# A nanobody against TonB, one side chain at a time

Target sequence: METDLQGGGGIGIGGGGAGDERRSWYSRMISRQLEDELKRAKRLQGKDYRVVAQIWFGPTGAVSRVQLDKGTGDVELDEALRQEIMQVTLREVLPGDIPQPVRLRVVSR

Starting nanobody: QVQLQESGGGLVQAGGSLRLSCAASGSDISRYITTWYRQAPGKQREWVATMFPLGLKPYASSVEGRFTLSRDNAKNTVYLQMNSLKPEDTAVYYCNLATFARSYWGQGTQVTVSS

Structure prediction before any mutation:
């Protein structure tokens, strides 16, 4: 076995499978913060939307890219959603082994 | 550049307690996301708990209420206090320090809980 880092014997630590509960926790944390911030965005108040967003986070926790899987049908609302999500910075930084983009359902109210 | 040493494992009766330590050298542990994992023989590695730099401390549902994270910055160490231990807590426990780009692992410390 060969690693870039001296961890310890027995480092056959794979990704994903052992991390399901951990990934779920991160997803819920991101969703909660996003929901809170979007509810306070004046450009989105009174609007109805239900979309899935793919969100990339940079090393500081700031959103670096947003892509909506399917728009709302309203180009101006779609742009407002993307712009508001782009302004988010996570309170805690994600570890680099959390898969990106993070895919989240974004719903009004 | 960063090195980790887990310690504090051992043999304990069910209902007992142990405190694991993850001591770091080469960097300030408070700037890292510190995560404990465990792996029992023949099983996949399981997430146990995470300490974020700003103090958020999520736990796996199987250990919540029994395990507690803490950090001593002066000793550059994160602790996992394990109370009310059960035979199913038997595993090698690993400490991981991570940033967005990098992670570091210790060699693990064995915890054995006898019934």
């Amino acid at each position: 076995m060969e690693t870039d880092l001296q961890g310890g014997g027995g480092i056959g630590i794979g990704g994903g499978g052992a991390g399901d509960e951990r990934r779920s926790w991160y997803s819920r944390m991101i969703s909660r913060q996003l929901e809170d911030e979007l509810k306070r965005a004046k450009r989105l108040q009174g609007k109805d939307y239900r979309v899935v967003a793919q969100i990339w986070f940079g090393p500081t926790g700031a959103v670096s890219r947003v892509q909506l899987d399917k728009g709302t049908g309203d180009v101006e609302l779609d742009e407002a959603l993307r712009q508001e999500i782009m302004q988010v910075t996570l309170r805690e930084v994600l570890p680099g082994d959390i898969p990106q983009p993070v895919r989240l359902r974004v719903v009004s109210r | 550049q960063v090195q980790l040493q887990e310690s504090g494992g051992g043999l304990v009766q069910a209902g007992g307690s142990l405190r694991l330590s993850c001591a770091a050298s080469g960097s300030d542990i408070s700037r890292y996301i510190t995560t404990w994992y465990r792996q029992a023989p023949g099983k996949q590695r399981e997430w146990v708990a995470t300490m974020f730099p700003l103090g958020l401390k999520p736990y796996a549902s199987s250990v919540e209420g029994r395990f507690t994270l803490s950090r001593d910055n002066a000793k550059n160490t994160v602790y996992l206090q394990m109370n009310s231990l059960k035979p199913e807590d038997t595993a090698v426990y690993y400490c991981n320090l991570a940033t967005f780009a990098r992670s570091y692992w210790g060699q693990g410390t064995q915890v054995t809980v006898s019934s």

The target was TonB, an energy transducer from Pseudomonadota. The site combined a helical face, carrying E21, R22, W25, Y26 and M29, with loops around P59 and from R91 to G96. Every structure and binding outcome here was computed, and none was measured. Residues are numbered sequentially along each chain, without an antibody numbering scheme.

In the starting model, the nanobody's framework residues Y37, W47 and S61 met the target's E21 and R22. CDR2 laid F52, L54, L56 and P58 across the surface formed by the target's W25, Y26 and E92. In CDR1, I33 touched the target's P95. In CDR3, T99 and F100 made backbone hydrogen bonds with the target's G96, and the F100 ring rested on its P59.

Each variant was compared with the parent sequence, meaning the best design up to that point. All changes were made in the binder.

## The CDR3 flank and the CDR2 face

With Y104->R applied, predicted binding to the target was greatly reduced. Y104, in CDR3, had made no steady contact with TonB, yet the arginine variant could not be placed on the target with confidence. The contacts did not explain this. One possibility is that the tyrosine supported the shape of CDR3 in a way that a flexible, charged side chain could not.

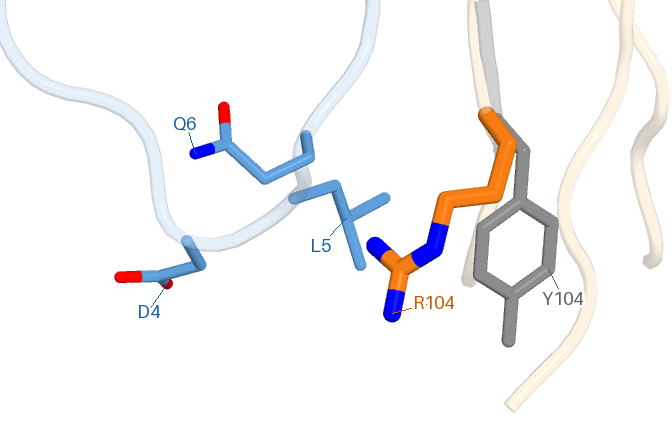
Y104->R laid onto the parent's pose near target D4, L5 and Q6, with the old side chain gray, the new one orange and target residues blue. Each close-up shows one of several predicted models, with close polar atoms joined by dashes; only those that persist from model to model count as bonds in the text.

The F52->K variant was predicted to bind far less avidly than the parent sequence. F52 sat in the middle of the CDR2 face, against the target's W25, Y26 and E92, and with lysine no reliable pose emerged. Although E92 offered a possible charge partner, the patch was largely aromatic, and burying a charged amine there was probably too costly.

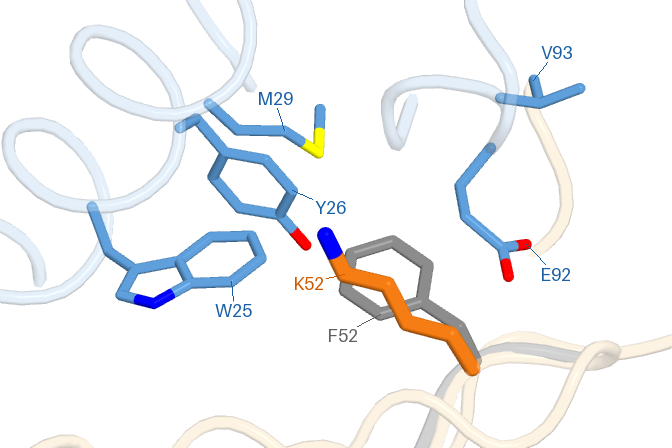
F52->K laid onto the parent's pose, with target W25, Y26, M29, E92 and V93.

With K57->I, the models suggested, the binder might well bind more avidly. Neither residue at this CDR2 position touched the target steadily, but the binder's F100 gained contact with the target's V93. Any benefit was presumably indirect, perhaps because a β-branched residue favors an extended backbone and steadied this part of the binder. The change was carried forward.

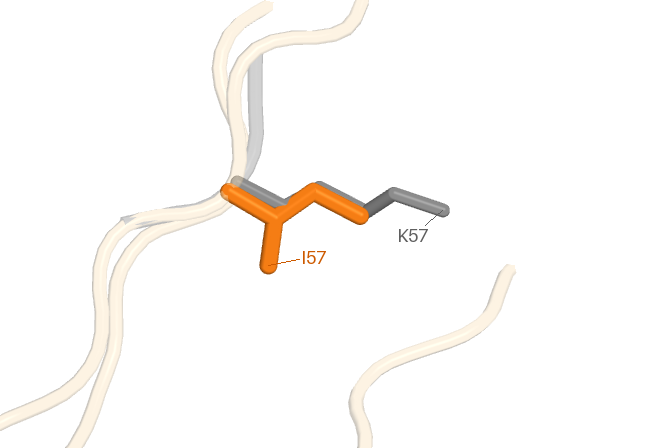
K57->I, with no target residue close enough to be drawn.

Against the target, the P58->G variant performed better than the parent sequence in the predictions. The proline had leaned on the target's W25, which glycine hardly reached. However, the binder's W47 now met W25, F52 reached the target's M29, and G55 formed a backbone hydrogen bond to its E92. Removing the rigid ring apparently let the neighbors settle more closely, so giving up one contact improved the fit around it. This change also joined the parent sequence.

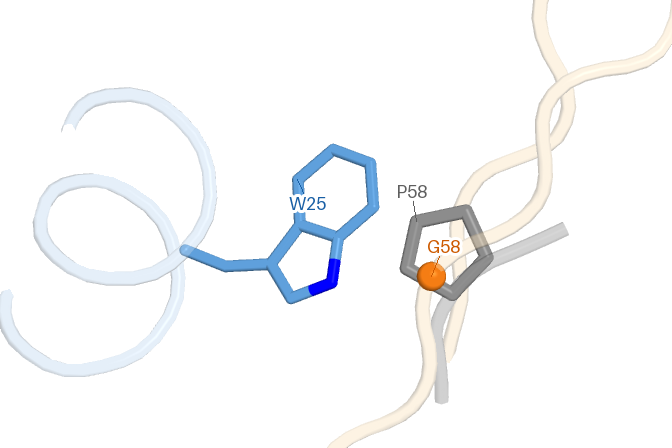
P58->G beside target W25.

The binder was next changed by P53->L, with no net effect on predicted binding. Proline had only grazed the target's E92. Leucine, which has the backbone NH that proline lacks, made a backbone hydrogen bond to E92 and lay against the target's V93. The pose shifted, bringing the binder's Y37 onto the target's I13 but separating L54 from target R91 and F100 from target V93. Gains and losses seemed to cancel, and proline stayed.

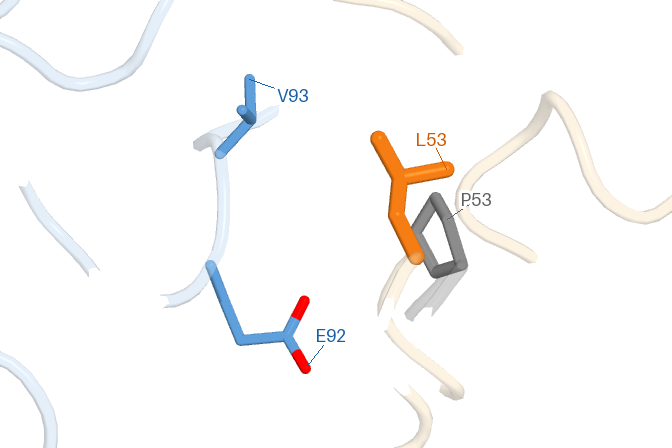
P53->L near target E92 and V93, with the old binder laid onto the new pose.

The effect of F52->L on computed binding was neutral. Leucine still covered the target's W25, Y26 and E92 but no longer reached M29. The binder's T50 moved against W25, while L56 lost its contacts with E92 and T99 lost its backbone bond to the target's G96. The parent sequence was kept. Taken with the lysine variant, this suggested that position 52 needed a nonpolar side chain, though not necessarily a ring.

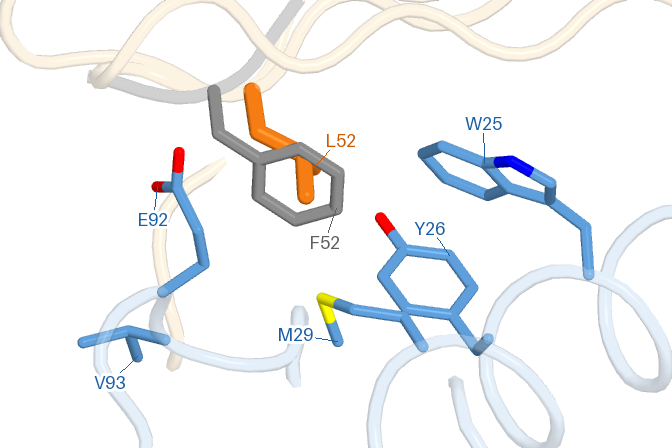
F52->L among target W25, Y26, M29, E92 and V93.

## The P59 loop, the M29 edge and CDR1

With F100->L applied, binding was expected to be sharply reduced. In CDR3, the phenylalanine had covered the target's G58, P59 and V93 while its backbone bonded to G96. Leucine retained only the contact with P59. Flat aromatic rings pack well against proline and exposed backbone, and the shorter, branched leucine probably could not span this surface or hold the main chain in place. The same substitution that was tolerated at position 52 was costly here.

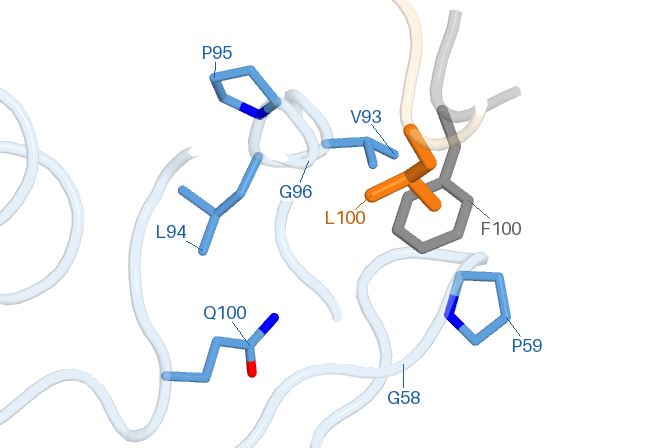
F100->L with target G58, P59, V93 to G96 and Q100.

The L56->F variant was likely, by the models, to bind less avidly than the parent sequence. This CDR2 leucine had touched the target's W25, M29 and E92. Phenylalanine kept M29 and E92, including the backbone hydrogen bond to the latter, but lost W25. The larger, stiffer side chain seemingly could not fit against the tryptophan, so extra nonpolar bulk did not give better packing.

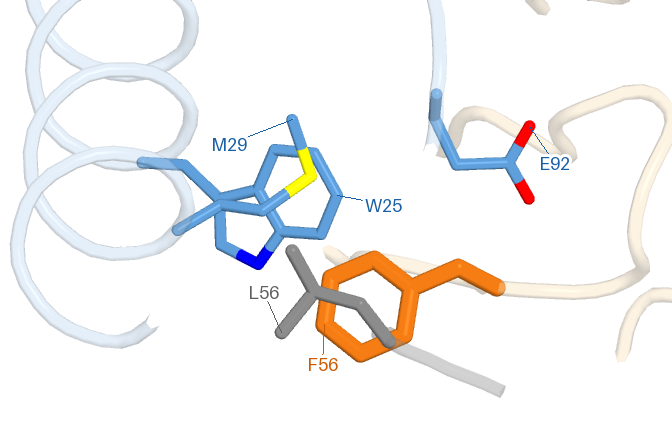
L56->F beside target W25, M29 and E92.

With D28->P, the binder was predicted to bind much as before. Neither residue at this CDR1 position made lasting contact with the target. The loop evidently tolerated losing a charge and gaining a backbone constraint, but with no advantage, and aspartate was retained.

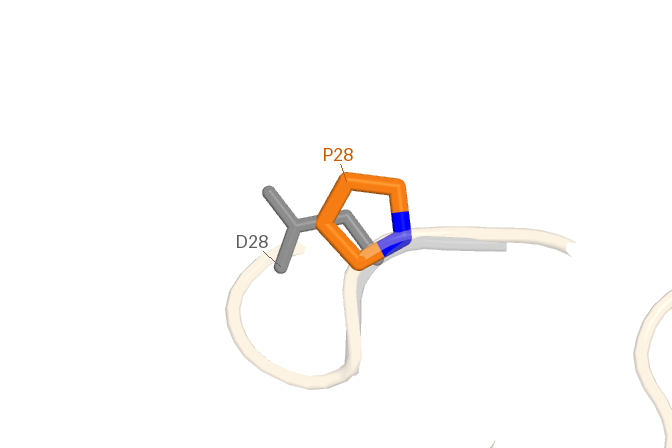
D28->P, with the old binder laid onto the new pose and no target residue close enough to be drawn.

## CDR1 and CDR2 around W25 and Y26

Against the target, the I33->D/F52->V/P53->R variant was computed to perform better than the parent sequence. In CDR1, I33 had rested on the target's P95, whereas D33 hydrogen-bonded to its Y26, at the price of lying near the like charge of E92. V52, although small, touched the same target residues as phenylalanine had: W25, Y26, M29 and E92. R53 made a backbone hydrogen bond to E92.

Nearby, the binder's T50 gained contact with W25, while G55 and L56 lost their hold on E92. A carboxylate is a good partner for a tyrosine hydroxyl, and valine preserved a nonpolar center, but this variant alone could not show which change mattered. All three were carried forward.

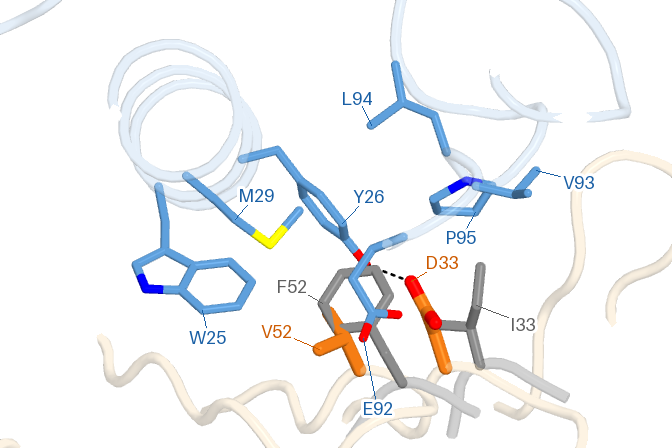
F52->V and I33->D with target W25, Y26, M29 and E92 to P95.

The binder was then changed by G58->L, and what followed was a severe impairment of predicted binding. The binder's glycine lay at the edge of the target's W25, and with leucine the complex had no dependable pose. Since glycine had also outperformed proline, the likeliest reading was that this spot needed free space or backbone freedom, and leucine took away both.

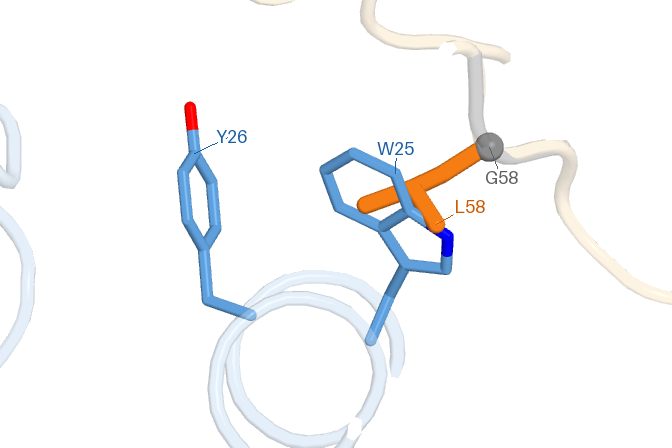
G58->L laid onto the parent's pose, near target W25 and Y26.

The modelled effect of R53->P on binding was neutral. Restoring proline removed the backbone hydrogen bond to the target's E92, and V52 lost touch with its Y26 and M29. In exchange, D33 no longer sat close to the negative charge of E92. Arginine stayed in the parent sequence but appeared dispensable. The earlier gain therefore probably came from I33->D, F52->V or the two together.

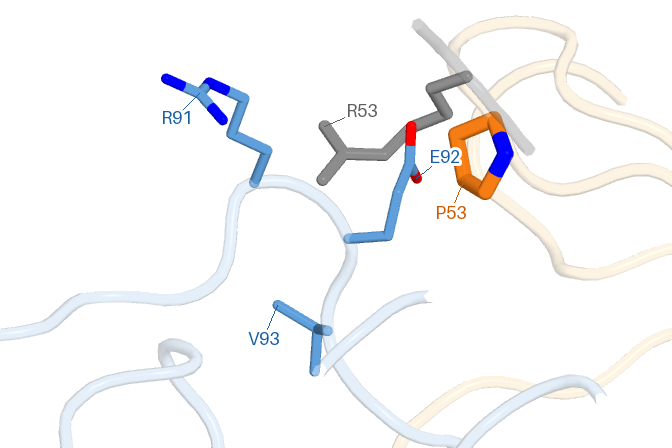
R53->P beside target R91, E92 and V93.

With T35->E applied, predicted binding was drastically reduced. T35, at the end of CDR1, had only brushed the target's R22. A glutamate might have seemed a natural partner for that arginine, but the variant yielded no credible pose. The longer, charged side chain may have crowded a confined spot, near where the binder's Y37 already bonded to R22. An opposite charge nearby did not guarantee a salt bridge.

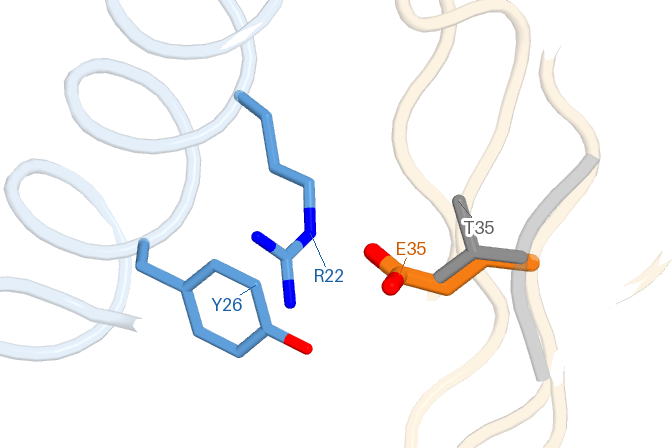
T35->E laid onto the parent's pose, near target R22 and Y26.

## The R91 to G96 loop

The T99->K variant was expected to bind less avidly than the parent sequence. T99 had paired its backbone with the target's G96, whereas lysine made no steady contact. Further along CDR3, S103 and Y104 picked up contacts with E2, T3 and L5 at the target's N-terminus, which did not compensate. The lost bond involved only main-chain atoms, so the β-branched threonine had probably helped by holding the backbone in a suitable shape.

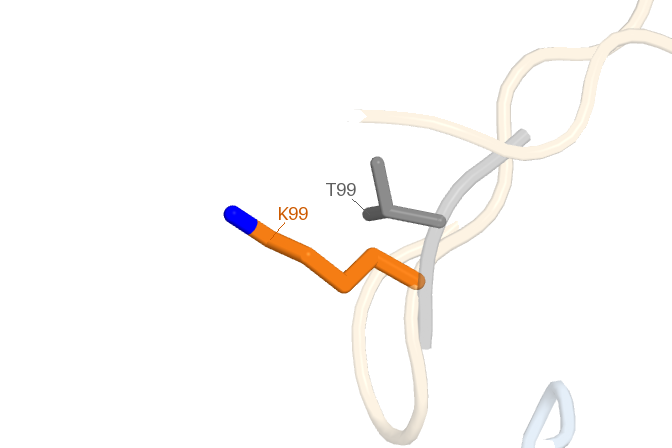
T99->K, with no target residue close enough to be drawn.

With L54->G, the calculations suggested, the binder might well bind just as before. The leucine side chain in CDR2 had lain against the target's R91 and E92. Glycine gave up that packing but preserved the backbone hydrogen bond to E92. Contact with these charged, probably exposed residues seemed to add little, and the parent sequence was unchanged.

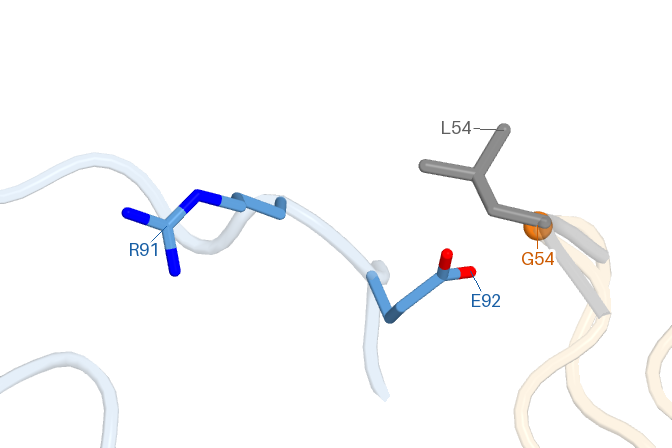
L54->G beside target R91 and E92.

Against the target, the F100->Y variant performed on par with the parent sequence in the models. Tyrosine kept the packing on the target's G58, P59 and V93 and the backbone bond to G96, supporting the idea that the ring was what mattered. The binder's A101 and S103 added backbone bonds to the target's L5 and T3, and R102 formed a salt bridge with its E2. These N-terminal contacts again brought no overall gain, and phenylalanine was retained.

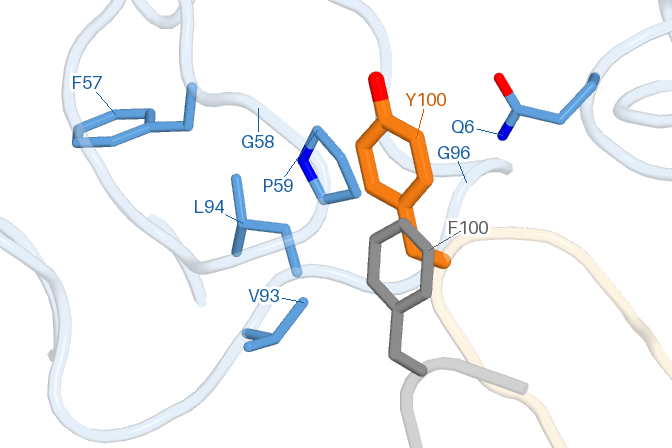
F100->Y with target Q6, F57, G58, P59, V93, L94 and G96.

## The interface as a whole

The best design carried I33->D/F52->V/P53->R/K57->I/P58->G. It was predicted to bind far better than the starting nanobody, and its interface was modelled with confidence.

Final sequence: QVQLQESGGGLVQAGGSLRLSCAASGSDISRYDTTWYRQAPGKQREWVATMVRLGLIGYASSVEGRFTLSRDNAKNTVYLQMNSLKPEDTAVYYCNLATFARSYWGQGTQVTVSS

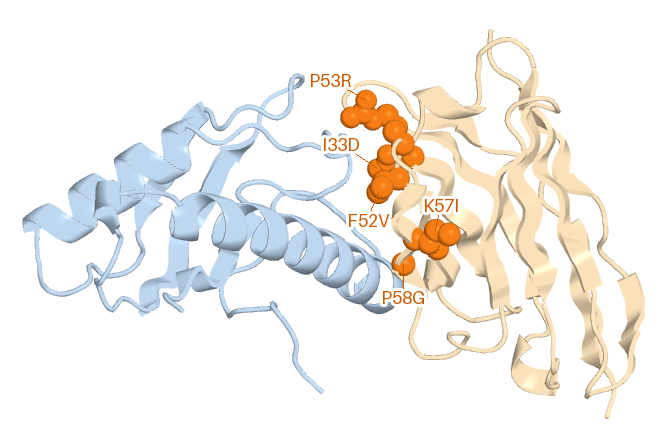
The final complex, with the target pale blue, the binder pale orange and the side chains that differ from the start as orange spheres.

The predictions favored a nonpolar surface over the target's W25, Y26 and M29. Binder position 52 accepted phenylalanine, leucine or valine, position 56 preferred leucine to phenylalanine, and position 58 did best as glycine. Isoleucine was favored over lysine at 57, despite making no steady contact. D33 supplied a hydrogen bond to the target's Y26, although its benefit was never separated from that of V52. The framework residues Y37, W47 and S61 held the target's E21 and R22 at both the start and the end, but were not varied.

On the target's loops, the models favored an aromatic ring at binder position 100 to cover G58, P59 and V93, with threonine at 99 supporting the backbone pairing to G96. Binder positions 53 and 54, beside the target's E92, were permissive, and added contacts with the target's N-terminus offered no evident advantage. The changes to avoid, by these predictions, were lysine at 52 or 99, glutamate at 35, arginine at 104, extra bulk at 56 or 58, and loss of the ring at 100.